Binder edits against the cell division protein FtsE

The target is the bacterial cell division ATP-binding protein FtsE.

Target sequence: MLALENIKKSYKGQEVLINASISIAEKEMVSIMGRSGAGKSTLLNIMAGLIKPDSGRALFNGNDLTAIDEESLAAFRLKHIGIVFQDFKLIPSLSLSDNILLGIYPRKDIKDSDKTSRVNELAERVGLKHKLKEKVDNLSGGEKQRVAIARSLVNRPVIVLADEPTGNLDSATSDSIMALFRELHQTMLTSFIIVTHDKDIAQKTDKTYVLQKGEIRS

Starting binder: MSREEREDRVFSILWEYAMAFFYQSDEPPEFKDGIEGPILRLKAADPALARRLQAAYIEAMKELLRGDLERAEEIVERANRELEEGIRR

Backbone model:
């Protein structure tokens, strides 16, 4: 489904990824472990098509994402990729429902009423339908991450990329969020790639890769 | 440019720029392509301007979601000019 082949990325002469290769199949739930500063976010952004590598290829179902223009890459991200961030990346003064809507808003082929129905469905799946109109800055960290997860899934992507999704949460809340990821992975046929430094979180996924010294090992 | 194309342009700017004001990562800011690195540097160098621009991009997003494309465009254009000036300093 998604493959990175021999990815290299440097910033101002500092090598962040030296030779990174990884292959993710359909309906996998995997983790990529690495220390702080190991390049986990850089790797995830290359997978999402948000940045280009200096060399190597990013392939989606055999199609080279590194060879297409920015407009085509943006369409790819909209259609296929959901993203969950450690710091949630919610817009604080928007409601819960509006924050989720951002994940499907650009779809012109979906009626507004159908977008609303999907937003409500995802809010229910993450246990927050009763708070649809609440501003997200009033929510707990665990609730904020549930909103971000709903936003990542509202457009029914084939892959969700999660960057330290429990890094700002206590242990019990982290377990609750990982249980939610597992439930959604089983019911929505979505692959989940979780980038983390936490061994306990990685152990809750089906397969763990390690990013170290610019390379990925199983 | 059609209304749909204008809407898509405005949403793309708002998504990228608003998210960059909220984005945090355990990687150094110099590892950020596009507008994110400059915004992180602006937040450190001129936090008052950064807060004002962040509020402007949020307001534009609200106007876009409310259906007022012209108001959202106006706010974005003004905020983008101020952002470019702030980054150049």
């Amino acid at each position: 489904m998604l493959a990175l082949e021999n990815i290299k990325k440097s910033y101002k002469g500092q090598e962040v990824l030296i030779n990174a290769s990884i292959s993710i199949a359909e309906k996998e739930m995997v983790s990529i472990m690495g220390r702080s500063g190991a390049g986990k976010s850089t790797l995830l952004n290359i997978m999402a098509g948000l940045i280009k590598p200096d060399s190597g290829r990013a392939l989606f179902n055999g199609n080279d994402l590194t060879a297409i223009d920015e407009e085509s890459l943006a369409a790819f991200r909209l259609k296929h990729i959901g993203i969950v961030f450690q710091d949630f990346k919610l817009i604080p003064s928007l409601s819960l429902s509006d924050n989720i809507l951002l994940g499907i808003y650009p779809r012109k082929d979906i009626k507004d009423s159908d977008k609303t129905s999907r937003v409500n469905e995802l809010a229910e799946r993450v246990g927050l339908k009763h708070k649809l109109k609440e501003k997200v800055d009033n929510l707990s960290g665990g609730e904020k991450q549930r909103v971000a997860i709903a936003r990542s899934l509202v457009n029914r992507p084939v892959i969700v990329l999660a960057d330290e999704p429990t890094g700002n949460l206590d242990s019990a809340t982290s377990d609750s969020i990982m249980a939610l990821f597992r439930e959604l992975h089983q019911t929505m046929l979505t692959s989940f790639i979780i980038v983390t430094h936490d061994k306990d979180i990685a152990q809750k996924t089906d397969k763990t890769y390690v990013l170290q010294k610019g390379e990925i090992r199983s | 440019m059609s209304r749909e194309e204008r809407e898509d342009r405005v949403f793309s700017i708002l998504w990228e720029y608003a998210m960059a004001f909220f984005y945090q990562s355990d990687e150094p800011p110099e590892f950020k392509d596009g507008i994110e690195g400059p915004i992180l540097r602006l937040k450190a160098a001129d936090p008052a301007l950064a807060r004002r621009l962040q509020a402007a991009y949020i307001e534009a997003m609200k106007e876009l979601l409310r259906g007022d494309l012209e108001r959202a465009e106006e706010i974005v254009e003004r905020a983008n000019r101020e952002l470019e000036e702030g980054i150049r300093r």

All structures and binding outcomes here are computed predictions, and none comes from an experiment.

1. The first design carries Phe22Leu/Ser25Gln. In the starting binder, Phe22 in helix 1 rests on target Pro92, and loop residue Ser25 hydrogen-bonds to target Ser41. With these edits, the predicted association with the target seems to improve. Leu22 reaches target Ile91 as well as Pro92, and Gln25 keeps the hydrogen bond, although binder Gln24 stops packing against target Asp87. Leucine may fit this nonpolar patch better, but neither edit is tested alone. This becomes the working design.

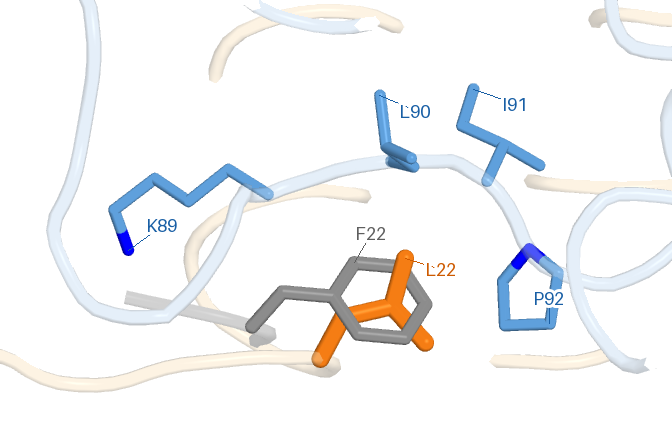
Phe22Leu beside target Ile91 and Pro92, with the old side chain in gray, the new one in orange and target residues in blue. Dashes in these pictures mark polar contacts in a single prediction; the text counts only contacts that most of the models share.

2. Glu27Asp/Phe31Gly alters the binder's loop, where Glu27 hydrogen-bonds to the backbone of target Lys40. Binder Phe31 lies against target Tyr11, Gln14 and Val16, and its backbone bonds to that tyrosine. The pair is predicted to render the binder less potent at binding. Asp27 settles against target Ser41 and Thr42, bonding to the latter, while Gly31 only grazes the tyrosine. Binder Gln24 also loses its backbone bond to target Asp87, so the cost may lie in a rearranged loop.

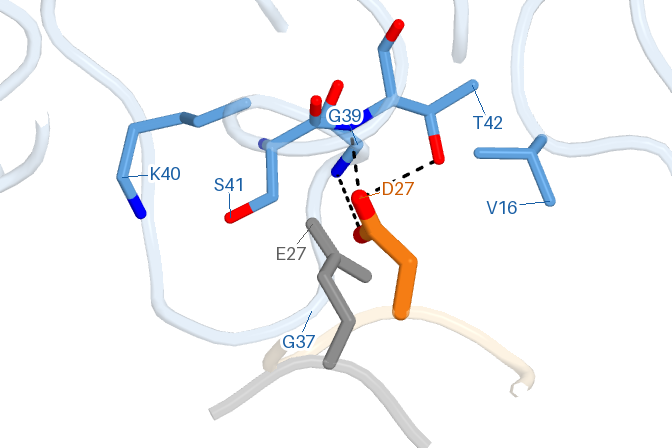
Glu27Asp with target Lys40, Ser41 and Thr42.

3. Asp8Leu/Tyr23Asp replaces the binder's Asp8, which forms a salt bridge from helix 1 to target Lys108, and its loop residue Tyr23, which leans on target Lys89. This variant is predicted to be a stronger binder than the working design. Leu8 meets target Pro106 and Lys108, and Asp23 forms a salt bridge with Lys89 despite the like charge of target Asp87 nearby. The new packing and charge pair together probably outweigh the lost bridge. Both edits are carried forward.

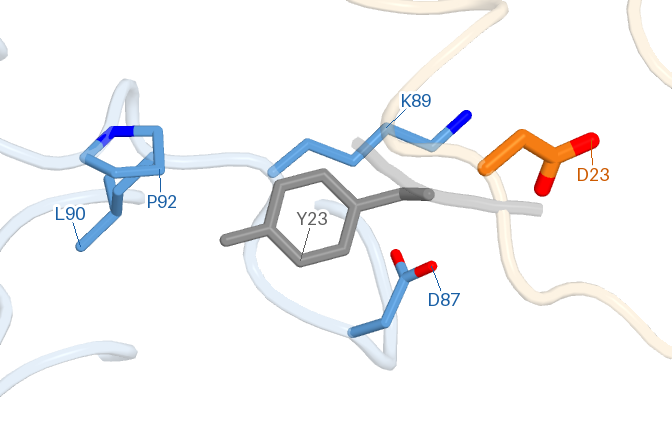
Tyr23Asp with target Asp87 and Lys89.

4. Leu22Phe/Ile58Glu changes binder Leu22, now against target Lys89 and Pro92, and Ile58 in binder helix 3, which touches target Ile91. The predictions mark this as a likely setback. The binder shifts, placing Phe22 among a different set of target residues, including Leu44, Ile83 and Phe85. Glu58 still touches Ile91, but binder Glu7 loses its hydrogen bond to target Tyr105. The larger ring may favor another placement at the expense of existing contacts, though its effect is not isolated.

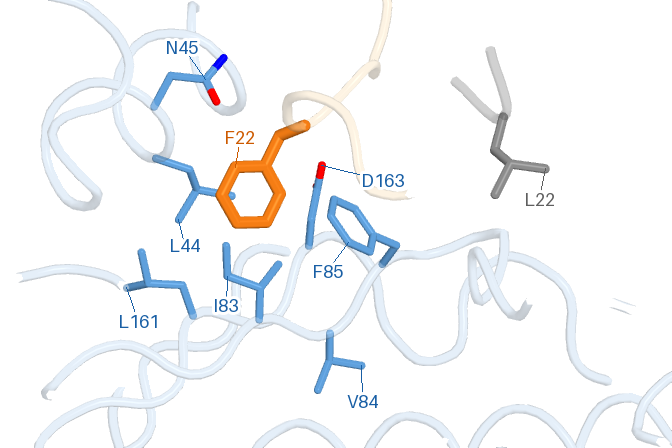
Leu22Phe with target Leu44, Ile83 and Phe85, the old binder overlaid on the new pose.

5. Leu8Met/Met61Arg involves binder Leu8, which sits on target Pro106 and Lys108, and Met61 in binder helix 3, which contacts target Leu102. With these edits, the computed association seems to deteriorate sharply. The variant cannot be placed reliably on the target, so its contacts are unknown. A plausible cause is the charged arginine, which would have to shed water to sit against a leucine, but the edit at position 8 may contribute.

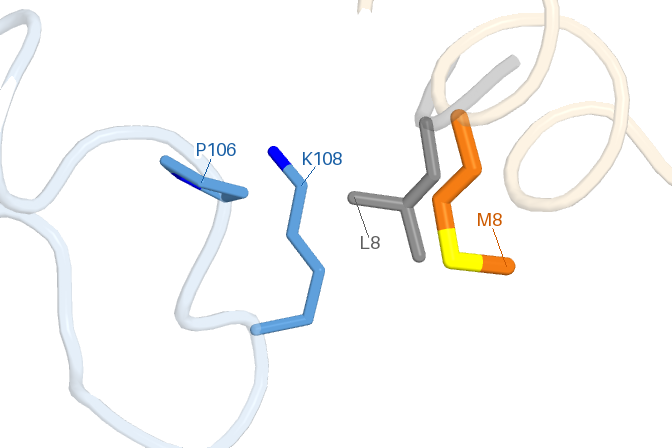
Leu8Met near target Pro106 and Lys108, the variant overlaid on the earlier design's pose.

6. Glu7Asp/Leu64Pro changes binder residues that meet target Tyr105 from helices 1 and 3. Glu7 also hydrogen-bonds to that tyrosine and forms a salt bridge with target Lys108. The edits are predicted to render the binder far less potent at binding. No dependable arrangement of the complex emerges. Proline tends to disrupt a helix, and aspartate has less reach than glutamate, so either could unsettle this end of the interface.

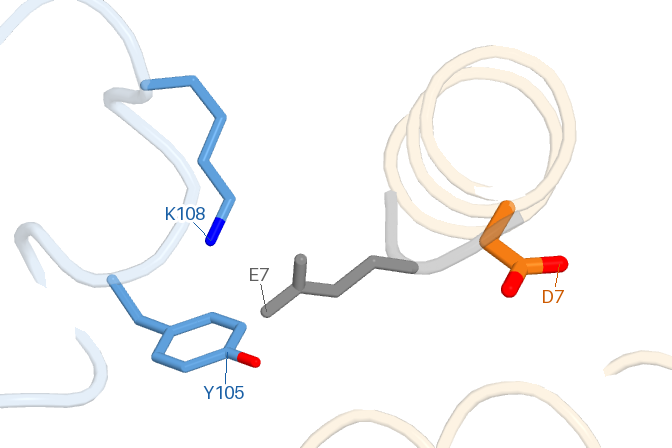
Glu7Asp near target Tyr105 and Lys108, the variant overlaid on the earlier design's pose.

7. Leu22Asp/Asp26Gly replaces binder Leu22, against target Lys89 and Pro92, and the binder's loop residue Asp26, which just brushes target Ser36. The variant is modelled as a much weaker binder than the working design. The pose moves, and Gly26 has no lasting contact. Asp22 pairs with Lys89 close to the negative target Asp87, while binder Asp23 loses its own bridge to that lysine. The added charge seems merely to take over an existing pairing while sacrificing nonpolar packing.

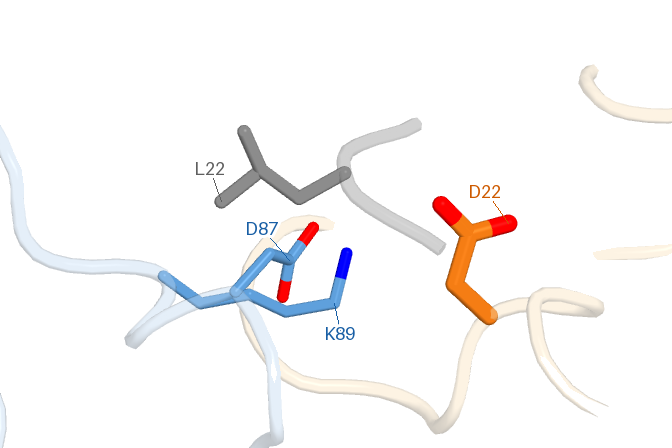
Leu22Asp with target Asp87 and Lys89, the old binder overlaid on the new pose.

8. Phe11Leu/Glu30Gly alters Phe11 in binder helix 1, nestled among target Leu102, Tyr105 and Pro106, and Glu30 in the binder's loop, which lies along target Lys12. By prediction, this is likely a large setback. The complex is too uncertain for its contacts to be read. Leucine may fail to fill the space the aromatic ring occupied, and glycine may loosen the loop, but their shares cannot be separated.

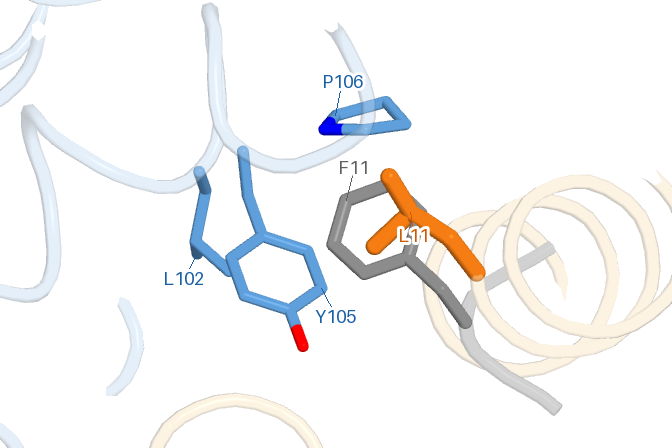
Phe11Leu with target Leu102, Tyr105 and Pro106.

9. Phe31Ile/Leu64Met changes binder Phe31, which covers target Tyr11, Gln14 and Val16, and binder Leu64, which adjoins target Tyr105. With this pair, the modelled association seems to deteriorate. Ile31 scarcely reaches target Tyr11, and binder Asp33 loses its contacts with that tyrosine and target Ile51. Met64 stays on Tyr105 and adds a backbone hydrogen bond, but binder Leu8 leaves target Pro106. With losses in both regions, either edit could be responsible.

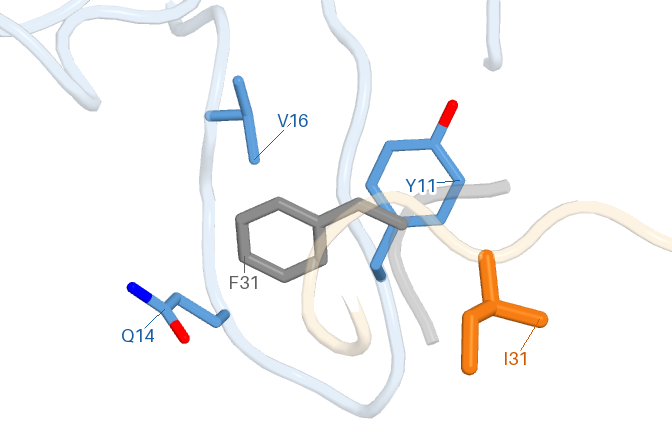
Phe31Ile with target Tyr11, Gln14 and Val16.

10. Ala18Leu/Ile58Glu concerns target Ile91, which Ala18 in binder helix 1 hardly reaches and Ile58 in helix 3 rests against. This variant is predicted to bind more strongly than the working design. Leu18 and Glu58 both contact Ile91, now joined by binder Leu22 and Met61. Glu58 also hydrogen-bonds to the side chain and backbone of target Ser93. Enclosing the isoleucine while satisfying its polar neighbor probably helps, even though binder Glu7 loses its bond to target Tyr105. Both edits join the working design.

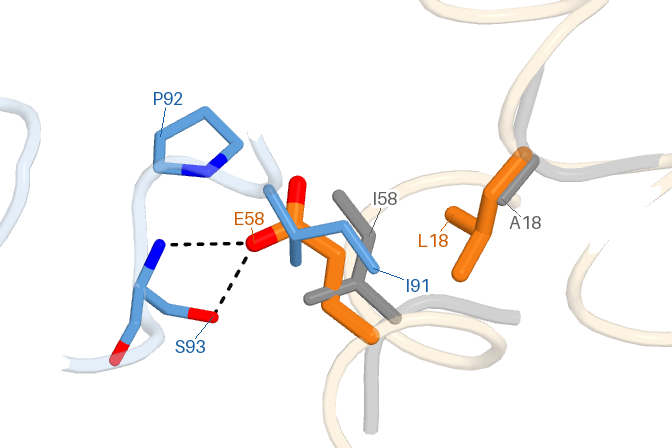
Ala18Leu/Ile58Glu with target Ile91, Pro92 and Ser93.

11. Phe31Gly/Gly37Ala removes the binder's ring from target Tyr11, Gln14 and Val16, and changes Gly37 in binder helix 2, which has no consistent target contact. The computed result is likely a wash, and the edits are not kept. Gly31 only skims target Tyr11, and Ala37 finds no partner. Binder Glu30 now lies against that tyrosine and bonds to it through its own backbone, which may compensate for the missing ring.

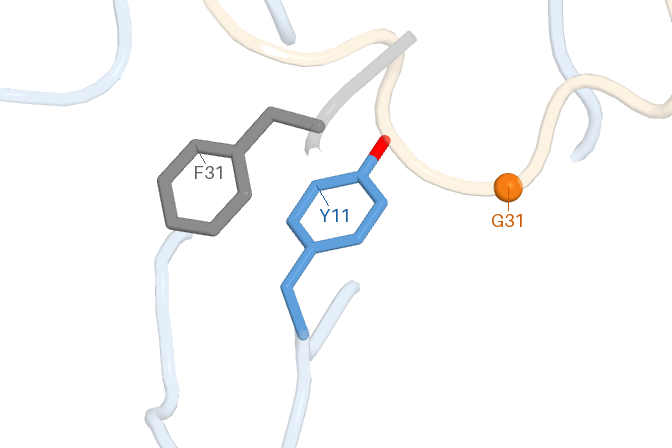
Phe31Gly beside target Tyr11, the old binder overlaid on the new pose.

12. Phe11Tyr/Asp33Val changes binder Phe11, among target Leu102, Tyr105 and Pro106, and the binder's loop residue Asp33, which bonds to target Tyr11 and touches target Ile51. With these edits, the predicted association seems to hold. The binder's new tyrosine stays against Tyr105 and Pro106 and hydrogen-bonds to the backbone of Leu102. Val33 keeps only the Ile51 contact, and binder Leu8 leaves target Pro106 and Lys108. Retaining a ring probably preserves the main packing while gains and losses cancel. The working design stands.

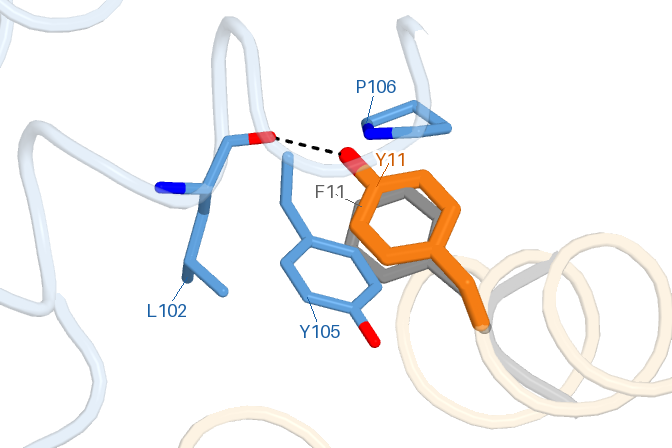
Phe11Tyr with target Leu102, Tyr105 and Pro106.

13. Gln25Ser/Glu30Ala shortens two binder loop residues: Gln25, in faint contact with target Asp87, and Glu30, alongside target Lys12. The pair is expected to render the binder neither more nor less potent at binding. Ser25 remains at the fringe of Asp87, and Ala30 has little contact with Lys12. Neither long side chain appears to contribute much, and the working design is unchanged.

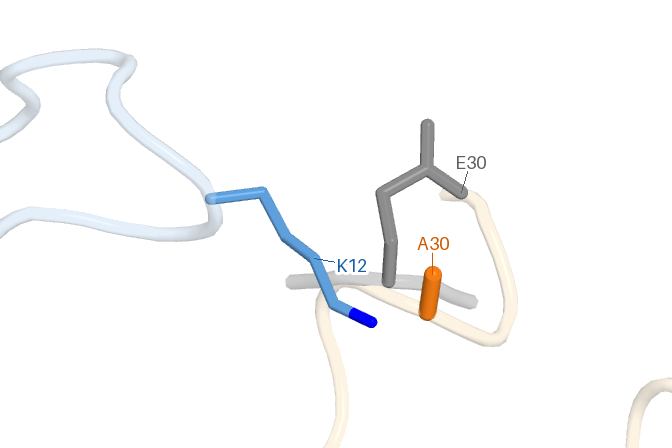
Glu30Ala beside target Lys12.

14. Phe11Ile/Leu65Val replaces binder residues that share target Leu102 and Tyr105. Phe11 also touches target Pro106, and Leu65, in helix 3, touches target Asp98. The variant is predicted to be a far weaker binder than the working design. Ile11 no longer reaches Leu102, Val65 keeps only glancing contacts, and binder Leu8 comes away from target Pro106 and Lys108. Together, the smaller, beta-branched side chains probably leave this nonpolar surface poorly covered.

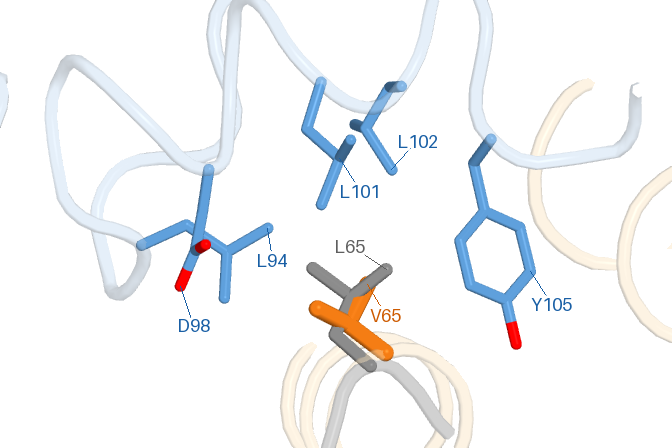
Leu65Val with target Asp98, Leu101, Leu102 and Tyr105.

15. Glu27Arg/Phe31Asn changes binder Glu27, now hydrogen-bonded to target Ser41, and binder Phe31, on target Tyr11, Gln14 and Val16. In the predictions this is likely a wash, and it is not carried forward. Arg27 only brushes Ser41, and Asn31 has no stable partner. The contacts do not explain why these losses cost so little; perhaps the helices supply most of the hold.

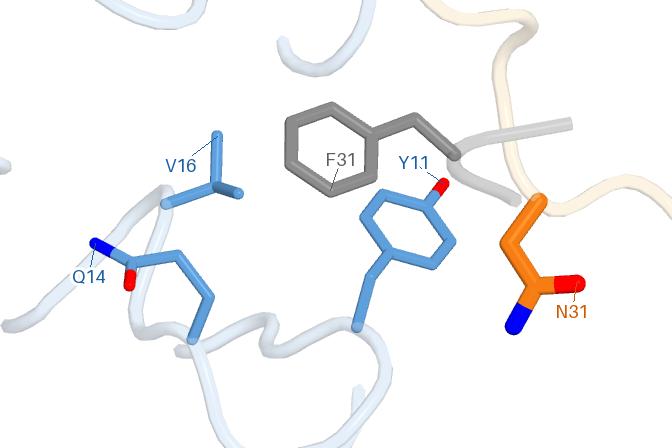
Phe31Asn with target Tyr11, Gln14 and Val16.

The best design overall is design 10, which is predicted to bind far better than the start, with a confidently modelled interface. It carries Asp8Leu/Ala18Leu/Phe22Leu/Tyr23Asp/Ser25Gln/Ile58Glu.

Final binder: MSREERELRVFSILWEYLMAFLDQQDEPPEFKDGIEGPILRLKAADPALARRLQAAYEEAMKELLRGDLERAEEIVERANRELEEGIRR

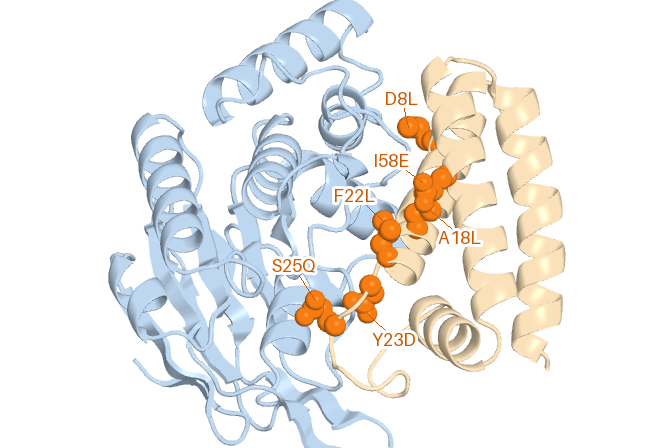
The whole final complex, with the target in pale blue, the binder in pale orange and side chains that differ from the start as orange spheres.

The predictions favor a binder whose helices 1 and 3 cover the target's nonpolar surface from Ile91 to Pro106. Around target Leu102, Tyr105 and Pro106, that means an aromatic ring at binder position 11 and sizeable nonpolar side chains such as the binder's Leu8, Trp15, Met61, Leu64 and Leu65. Around target Ile91, it means leucines at binder positions 18 and 22. At the edges, the favored design has acidic residues with defined partners: binder Glu7 with target Lys108, binder Asp23 with target Lys89, and binder Glu58 with target Ser93. With these in place, binder loop positions 25, 27, 30, 31 and 33 tolerate the replacements tried.

Because the edits come in pairs, the cautions are inferences. The predictions argue against smaller aliphatic side chains at binder positions 11 and 65, a negative charge or bulky ring at 22, a positive charge at 61, and a proline within helix 3.